# Substitutions in a nanobody designed against Cas2

The target is the CRISPR-associated endoribonuclease Cas2 from Erysipelotrichaceae.

Target sequence: MRLMVAFDLPMVSKRDKRVYTKFRKFLMDDGFIMMQFSVYTRFCRNQADADKHIQRVKSNSPDTGNVRILSITEKQFEDMLLIVGTAIPTGREVDKKFTLVIE

Starting nanobody, numbered sequentially along the chain: QVQLVESGGGSVQAGGSLRLSCAASGKIGSDYYLGWFRQAPGKEREGVAALNLAFGTTYYADSVKGRFTVSLDNAKNTVYLQMNSLKPEDTALYYCAAYNPGSGSGGGEVEADYWGQGTQVTVSA

Every structure and binding effect described here is predicted by computation rather than measured.

## 1. Positions 33, 103 and 110

The calculation favors a nanobody mutant with Y to F at position 33, S to T at position 103 and V to I at position 110. In CDR1, F33 keeps the tyrosine's packing against target M11 but loses its contact with target F37 and its hydrogen bond to the target L9 backbone. In CDR3, T103 gains a backbone hydrogen bond to target K17, and I110 rests against target M11 and V12, where valine only grazed K17. Binder E109 also gains a salt bridge to target K14. The added nonpolar packing may help, though no substitution is tested alone. This mutant becomes the parent sequence.

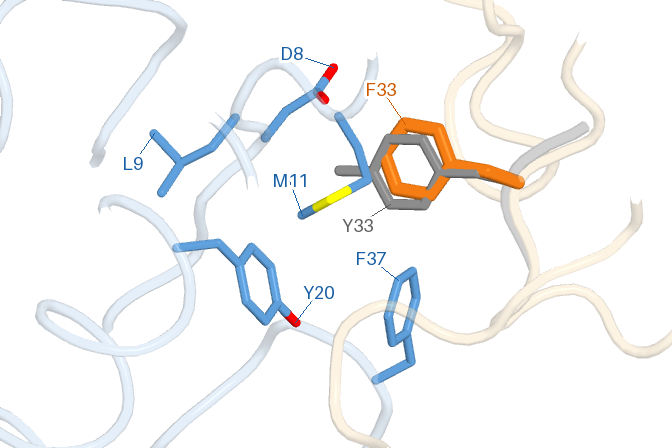
Y to F at position 33, with the old side chain gray, the new one orange, and target residues including L9, M11 and F37 blue. Only one of the repeated predictions is pictured each time, with dashes for its possible hydrogen bonds; only those that persist from model to model count as bonds in the text.

## 2. Positions 102 and 108

G to D at position 102 with G to A at position 108 is favored by the calculation. Glycine 102 only brushed target Y20. The aspartate hydrogen-bonds to it, forms a salt bridge with target R24, and lies against both and target F37, so its carboxylate appears well matched to this site. A108 makes only slight contact, while backbone hydrogen bonds to target K17 move from binder P101 and T103 to G107 and E109. Both substitutions enter the parent sequence.

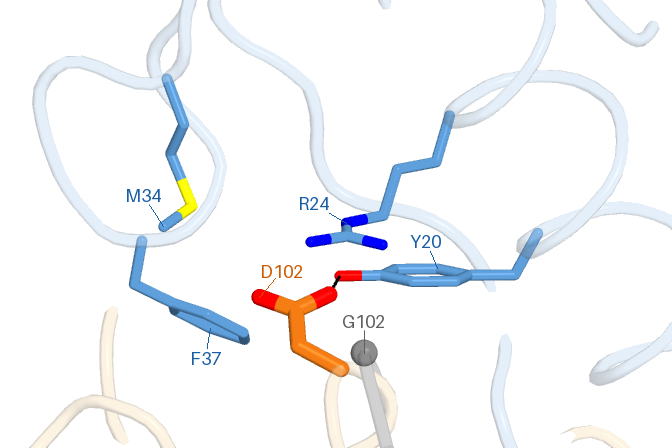
G to D at position 102, with target Y20, R24 and F37.

## 3. Positions 31 and 110

Combining D to G at position 31 with I to L at position 110 is strongly disfavored. L110 keeps the isoleucine's partners and adds target S13, but G31 gives up most of the contact with target F37. Binder A54 and P101 also leave that ring, a loss that new packing by binder T103 may not repay. The parent sequence is kept.

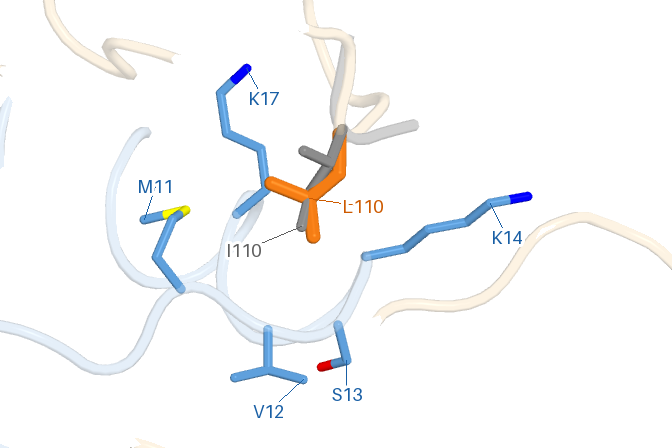
I to L at position 110, with target M11, V12, S13 and K17.

## 4. Positions 55 and 99

The calculation strongly disfavors F to I at position 55 with Y to T at position 99. In the parent, F55 lies against target D8 and S38, while Y99 packs against target M11 and hydrogen-bonds to its backbone. Shorter, branched side chains probably lack the reach of these rings, but the mutant has no reliable predicted placement, and it is dropped.

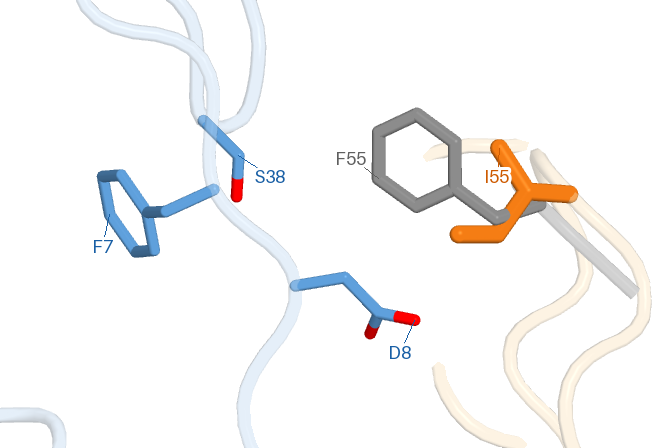
F to I at position 55, with target F7, D8 and S38.

## 5. Positions 52, 55 and 102

A mutant with N to Y at position 52, F to S at position 55 and D to Y at position 102 is heavily disfavored. The nanobody shifts, and Y102 finds new partners, including target F7 and M11, but has no salt bridge to target R24. CDR2 largely releases target D8: binder positions 52 and 57 lose their hydrogen bonds, and S55 scarcely reaches it. The new aromatic packing apparently cannot replace these polar pairings, and the parent stands.

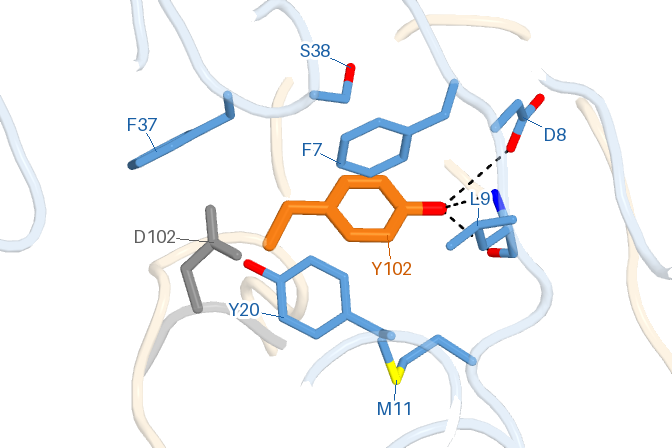
D to Y at position 102, with target F7, L9, M11, Y20 and S38.

## 6. Positions 31, 55 and 59

Together, D to F at position 31, F to K at position 55 and Y to I at position 59 are strongly disfavored. No dependable complex is predicted. The parent's Y59 hydrogen-bonds to both the side chain and backbone of target D8 and lies along target D8, L9 and P10. Isoleucine has no hydroxyl for such bonds, which is one possible cause. None of the substitutions is kept.

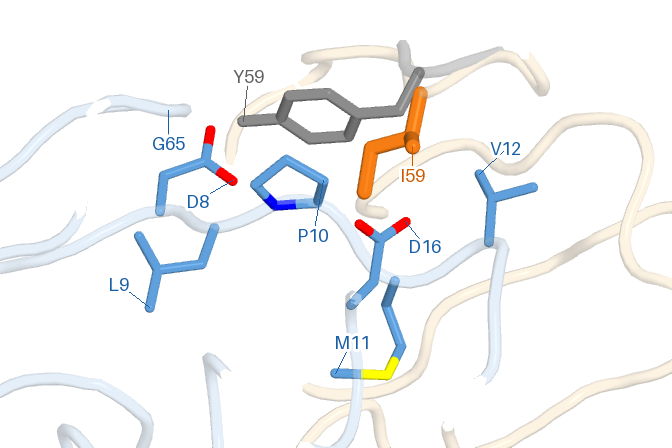
Y to I at position 59, with the mutant laid onto the parent's pose beside target D8, L9 and P10.

## 7. Position 108

The reversion of A to G at position 108 is favored by the calculation. Neither residue makes much contact, but backbone hydrogen bonds to target K17 return from binder G107 and E109 to P101 and T103. Glycine's flexibility may let CDR3 settle more comfortably. This mutant becomes the parent sequence, and because it differs from mutant 1 only by D102, the gain in mutant 2 can be credited to that aspartate.

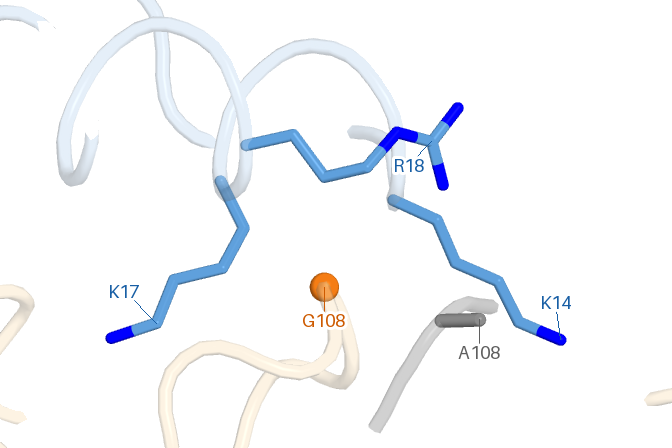
A to G at position 108, with target K14, K17 and R18.

## 8. Positions 31, 53 and 55

The calculation sharply disfavors D to T at position 31, L to G at position 53 and F to L at position 55 in combination. T31 only skims target F37, and L55 retains target D8 but loses S38. Position 53 has no stable contact before or after, and binder P101 loses its hydrogen bond to target K17. Thinner packing may explain the result. The parent is unchanged.

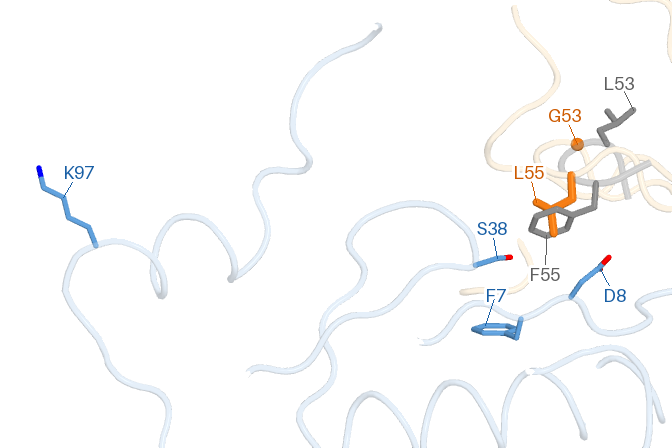
F to L at position 55 and L to G at position 53, with target D8, S38 and K97.

## 9. Positions 29 and 30

G to R at position 29 with S to R at position 30 is strongly disfavored. Like the small residues they replace, the arginines offer at most a glancing contact with target F37. Binder N100 gains packing there, but binder A54, F55 and P101 lose target F37, S38 and M11, respectively. The cost seems indirect, perhaps through a reshaped CDR1, and neither substitution is retained.

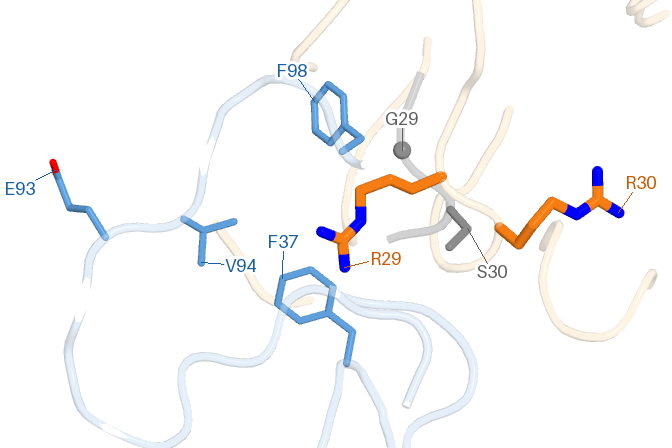
G to R at position 29 and S to R at position 30, with target F37, E93, V94 and F98.

## 10. Position 33

On its own, F to M at position 33 is disfavored by a wide margin. Methionine still meets target M11, yet binder A54 loses target F37, binder F55 loses target S38, and a hydrogen bond to target K17 passes from binder P101 to E109. A rigid ring may support the surrounding loops better than a flexible chain. F33 stays.

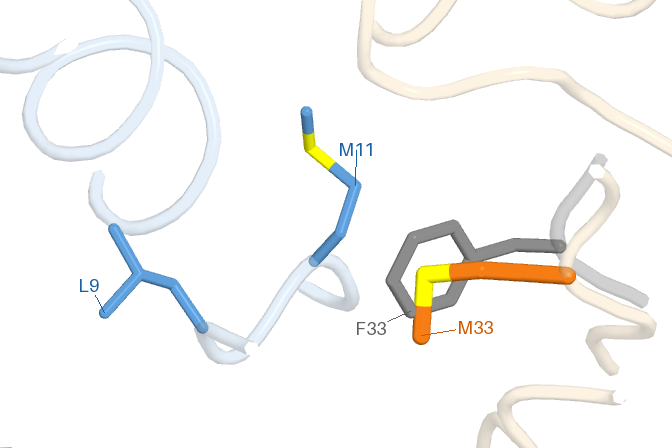
F to M at position 33, with target L9 and M11.

## 11. Positions 53 and 101

The calculation strongly disfavors L to I at position 53 with P to L at position 101. Position 53 still has no lasting contact. Proline nestled against target M11, Y20 and F37 and made a backbone hydrogen bond to target K17, whereas leucine makes only faint contacts. Binder A54, F55 and D102 also lose packing. Position 101 is the likelier cause, and the parent is kept.

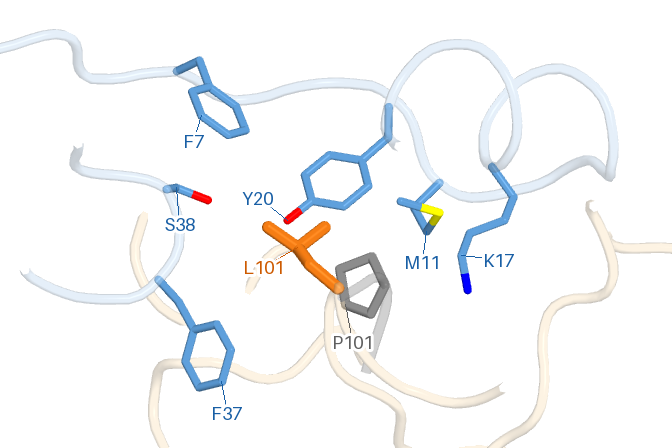
P to L at position 101, with target M11, K17, Y20 and F37.

## 12. Position 30

S to K at position 30 is neither favored nor disfavored. Both residues merely graze target F37, so this peripheral site seems able to accept a long, positive side chain. That casts suspicion on position 29 in mutant 9, without proving it responsible. The parent keeps S30.

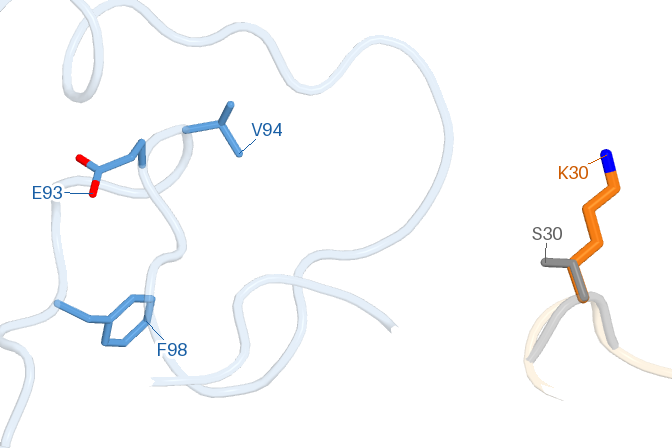
S to K at position 30, with target E93, V94 and F98.

## 13. Positions 29, 99 and 108

The mutant carrying G to N at position 29, Y to W at position 99 and G to W at position 108 is heavily disfavored. N29 makes no stable contact, W99 preserves the tyrosine's interactions with target M11, and W108 gains packing against target R18. However, binder A54, F55 and P101 lose contacts with target F37, S38 and K17, respectively. Replacing the glycines may distort the loops, although the effects cannot be separated. The mutant is dropped.

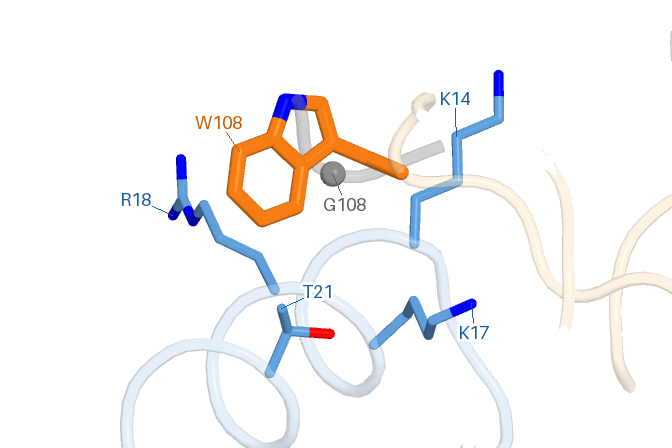
G to W at position 108, with target K14, K17, R18 and T21.

## 14. Position 101

Tested alone, P to L at position 101 is strongly disfavored by the calculation. Of the proline's partners, leucine keeps only target Y20, while binder D102 loses its packing on that ring and binder A54 leaves target F37. This substitution could therefore account for mutant 11. Proline, which is retained, probably provides both a compact surface and a backbone shape that positions D102.

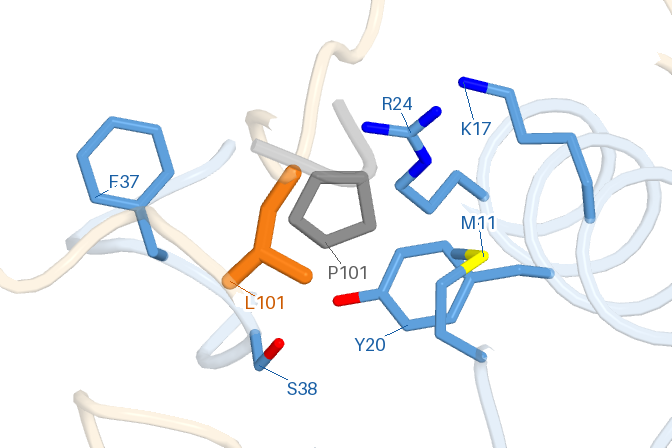
P to L at position 101, with target M11, Y20, R24 and F37.

## 15. Position 108

The calculation disfavors G to L at position 108 by a large margin. Leucine leans on target R18, which glycine hardly reached, and nothing is lost elsewhere, so the contacts do not explain the result. Together with the alanine and tryptophan mutants, it suggests that this part of CDR3 needs glycine's backbone freedom. G108 stays.

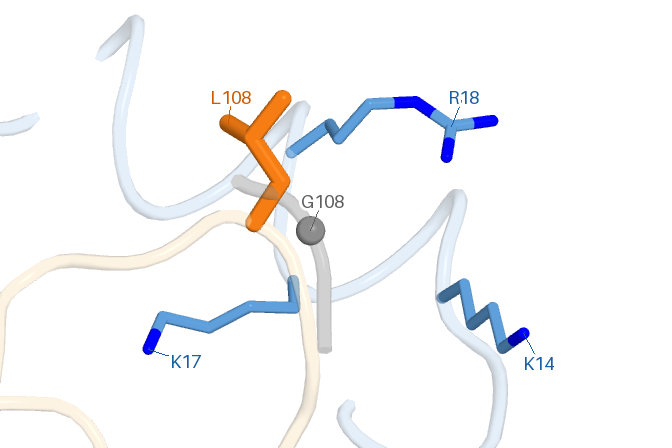
G to L at position 108, with target K14, K17 and R18.

## 16. Positions 53 and 102

Pairing L to I at position 53 with D to G at position 102 is strongly disfavored. I53 has no steady partner. G102 makes a backbone hydrogen bond to target R24, but the salt bridge, the hydrogen bond to target Y20 and the aspartate's packing all disappear. This agrees with the earlier benefit of D102, and the parent stands.

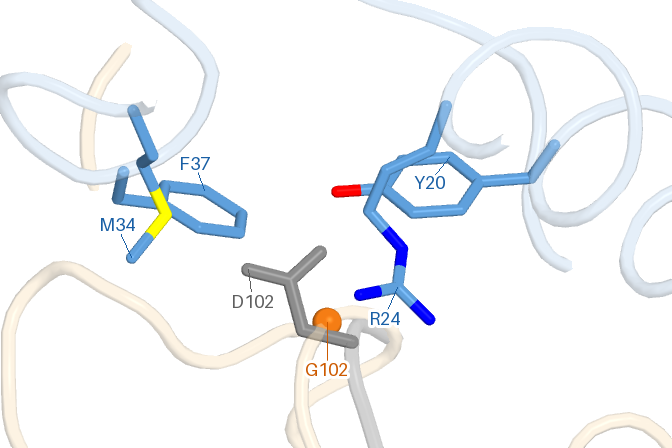
D to G at position 102, with target Y20, R24 and F37.

## 17. Positions 55 and 101

F to H at position 55 with P to M at position 101 is sharply disfavored. H55 adds a hydrogen bond to target D8 but loses target S38, and M101 reaches target F7 and L9 but leaves F37. Binder A54 and D102 also leave target F37, and D102 no longer packs against target R24. The new contacts seem to come at the expense of more useful ones, and neither substitution is kept.

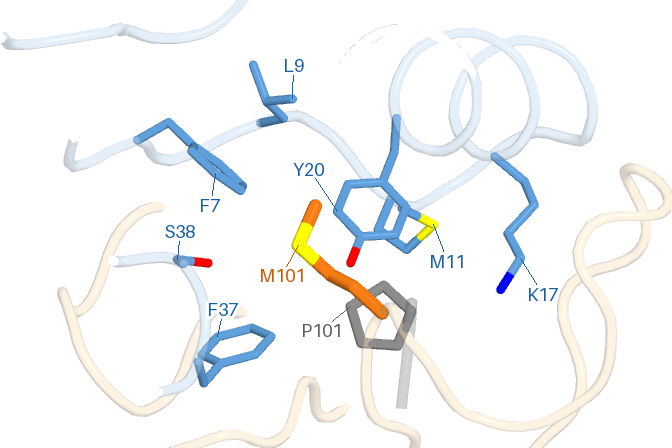
P to M at position 101, with target F7, L9, M11, Y20 and F37.

## 18. Positions 53 and 55

The calculation is essentially indifferent to L to A at position 53 with F to Y at position 55. Position 53 has no stable contact to lose. Y55 keeps an aromatic ring against target D8 and exchanges packing on target S38 for a hydrogen bond, apparently an even trade. The parent sequence is unchanged.

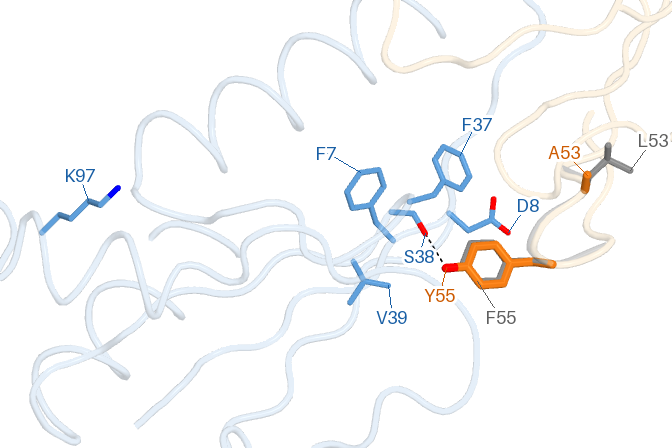
F to Y at position 55 and L to A at position 53, with target D8, F37 and S38.

## 19. Positions 33, 59 and 100

The combination of F to I at position 33, Y to R at position 59 and N to D at position 100 is strongly disfavored. The mutant cannot be placed reliably on the target. N100 made only marginal contacts, so the likelier causes are the loss of the F33 ring beside target M11 and of the Y59 hydrogen bonds to target D8. The parent is kept.

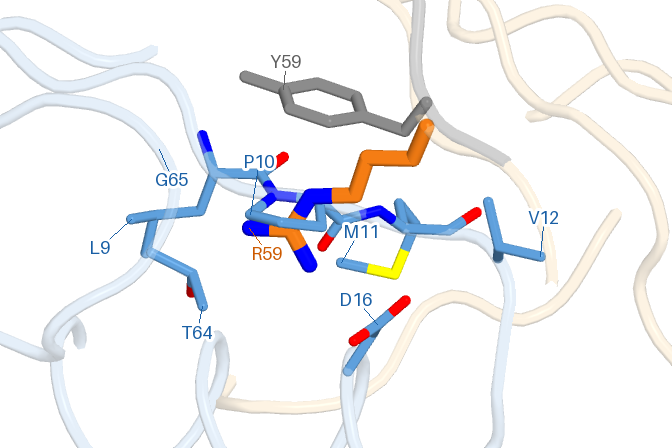
Y to R at position 59, with the mutant laid onto the parent's pose beside target L9, P10 and M11.

## What the predictions favor

The best design is mutant 7, which the calculation strongly favors over the start and models with a confident interface. It carries Y to F at position 33, G to D at position 102, S to T at position 103 and V to I at position 110.

Final sequence: QVQLVESGGGSVQAGGSLRLSCAASGKIGSDYFLGWFRQAPGKEREGVAALNLAFGTTYYADSVKGRFTVSLDNAKNTVYLQMNSLKPEDTALYYCAAYNPDTGSGGGEIEADYWGQGTQVTVSA

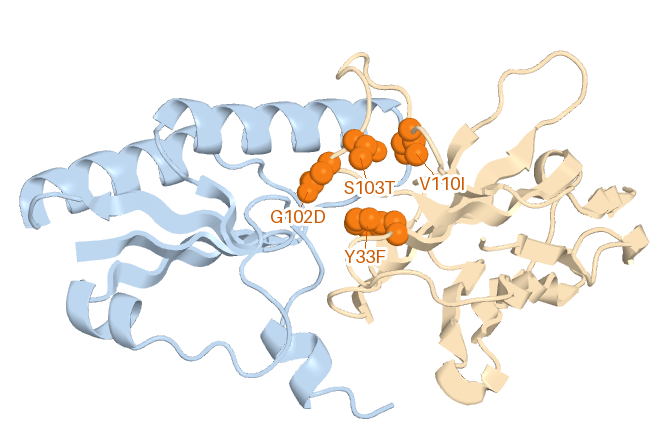
The final complex, with the target pale blue, the nanobody pale orange and the side chains that differ from the start as orange spheres.

The predictions favor a binder that surrounds target D8 with hydrogen-bonding side chains, here N52, T57 and Y59, with phenylalanine or tyrosine alongside at position 55. Target M11 calls for nonpolar cover, supplied by the binder's aromatic F33 and Y99, compact P101 and aliphatic I110. Acidic residues suit the target's basic helical face: binder E44 and E109 pair with target K14, and binder D102, the clearest single gain, engages target R24 and Y20.

Loop shape appears to matter as well. The favored design has proline at position 101 and glycine at 108, with the backbones of P101 and T103 bonded to target K17. Positions 30 and 53 tolerate at least lysine and alanine, respectively. The predictions argue against enlarging positions 101 or 108, even when that adds contacts, and against removing the ring at 33 or the carboxylate at 102. With less certainty, because the substitutions came in groups, they also discourage replacing G29, removing the rings at 55, 59 and 99, or loosening the hold of binder D31 on target F37.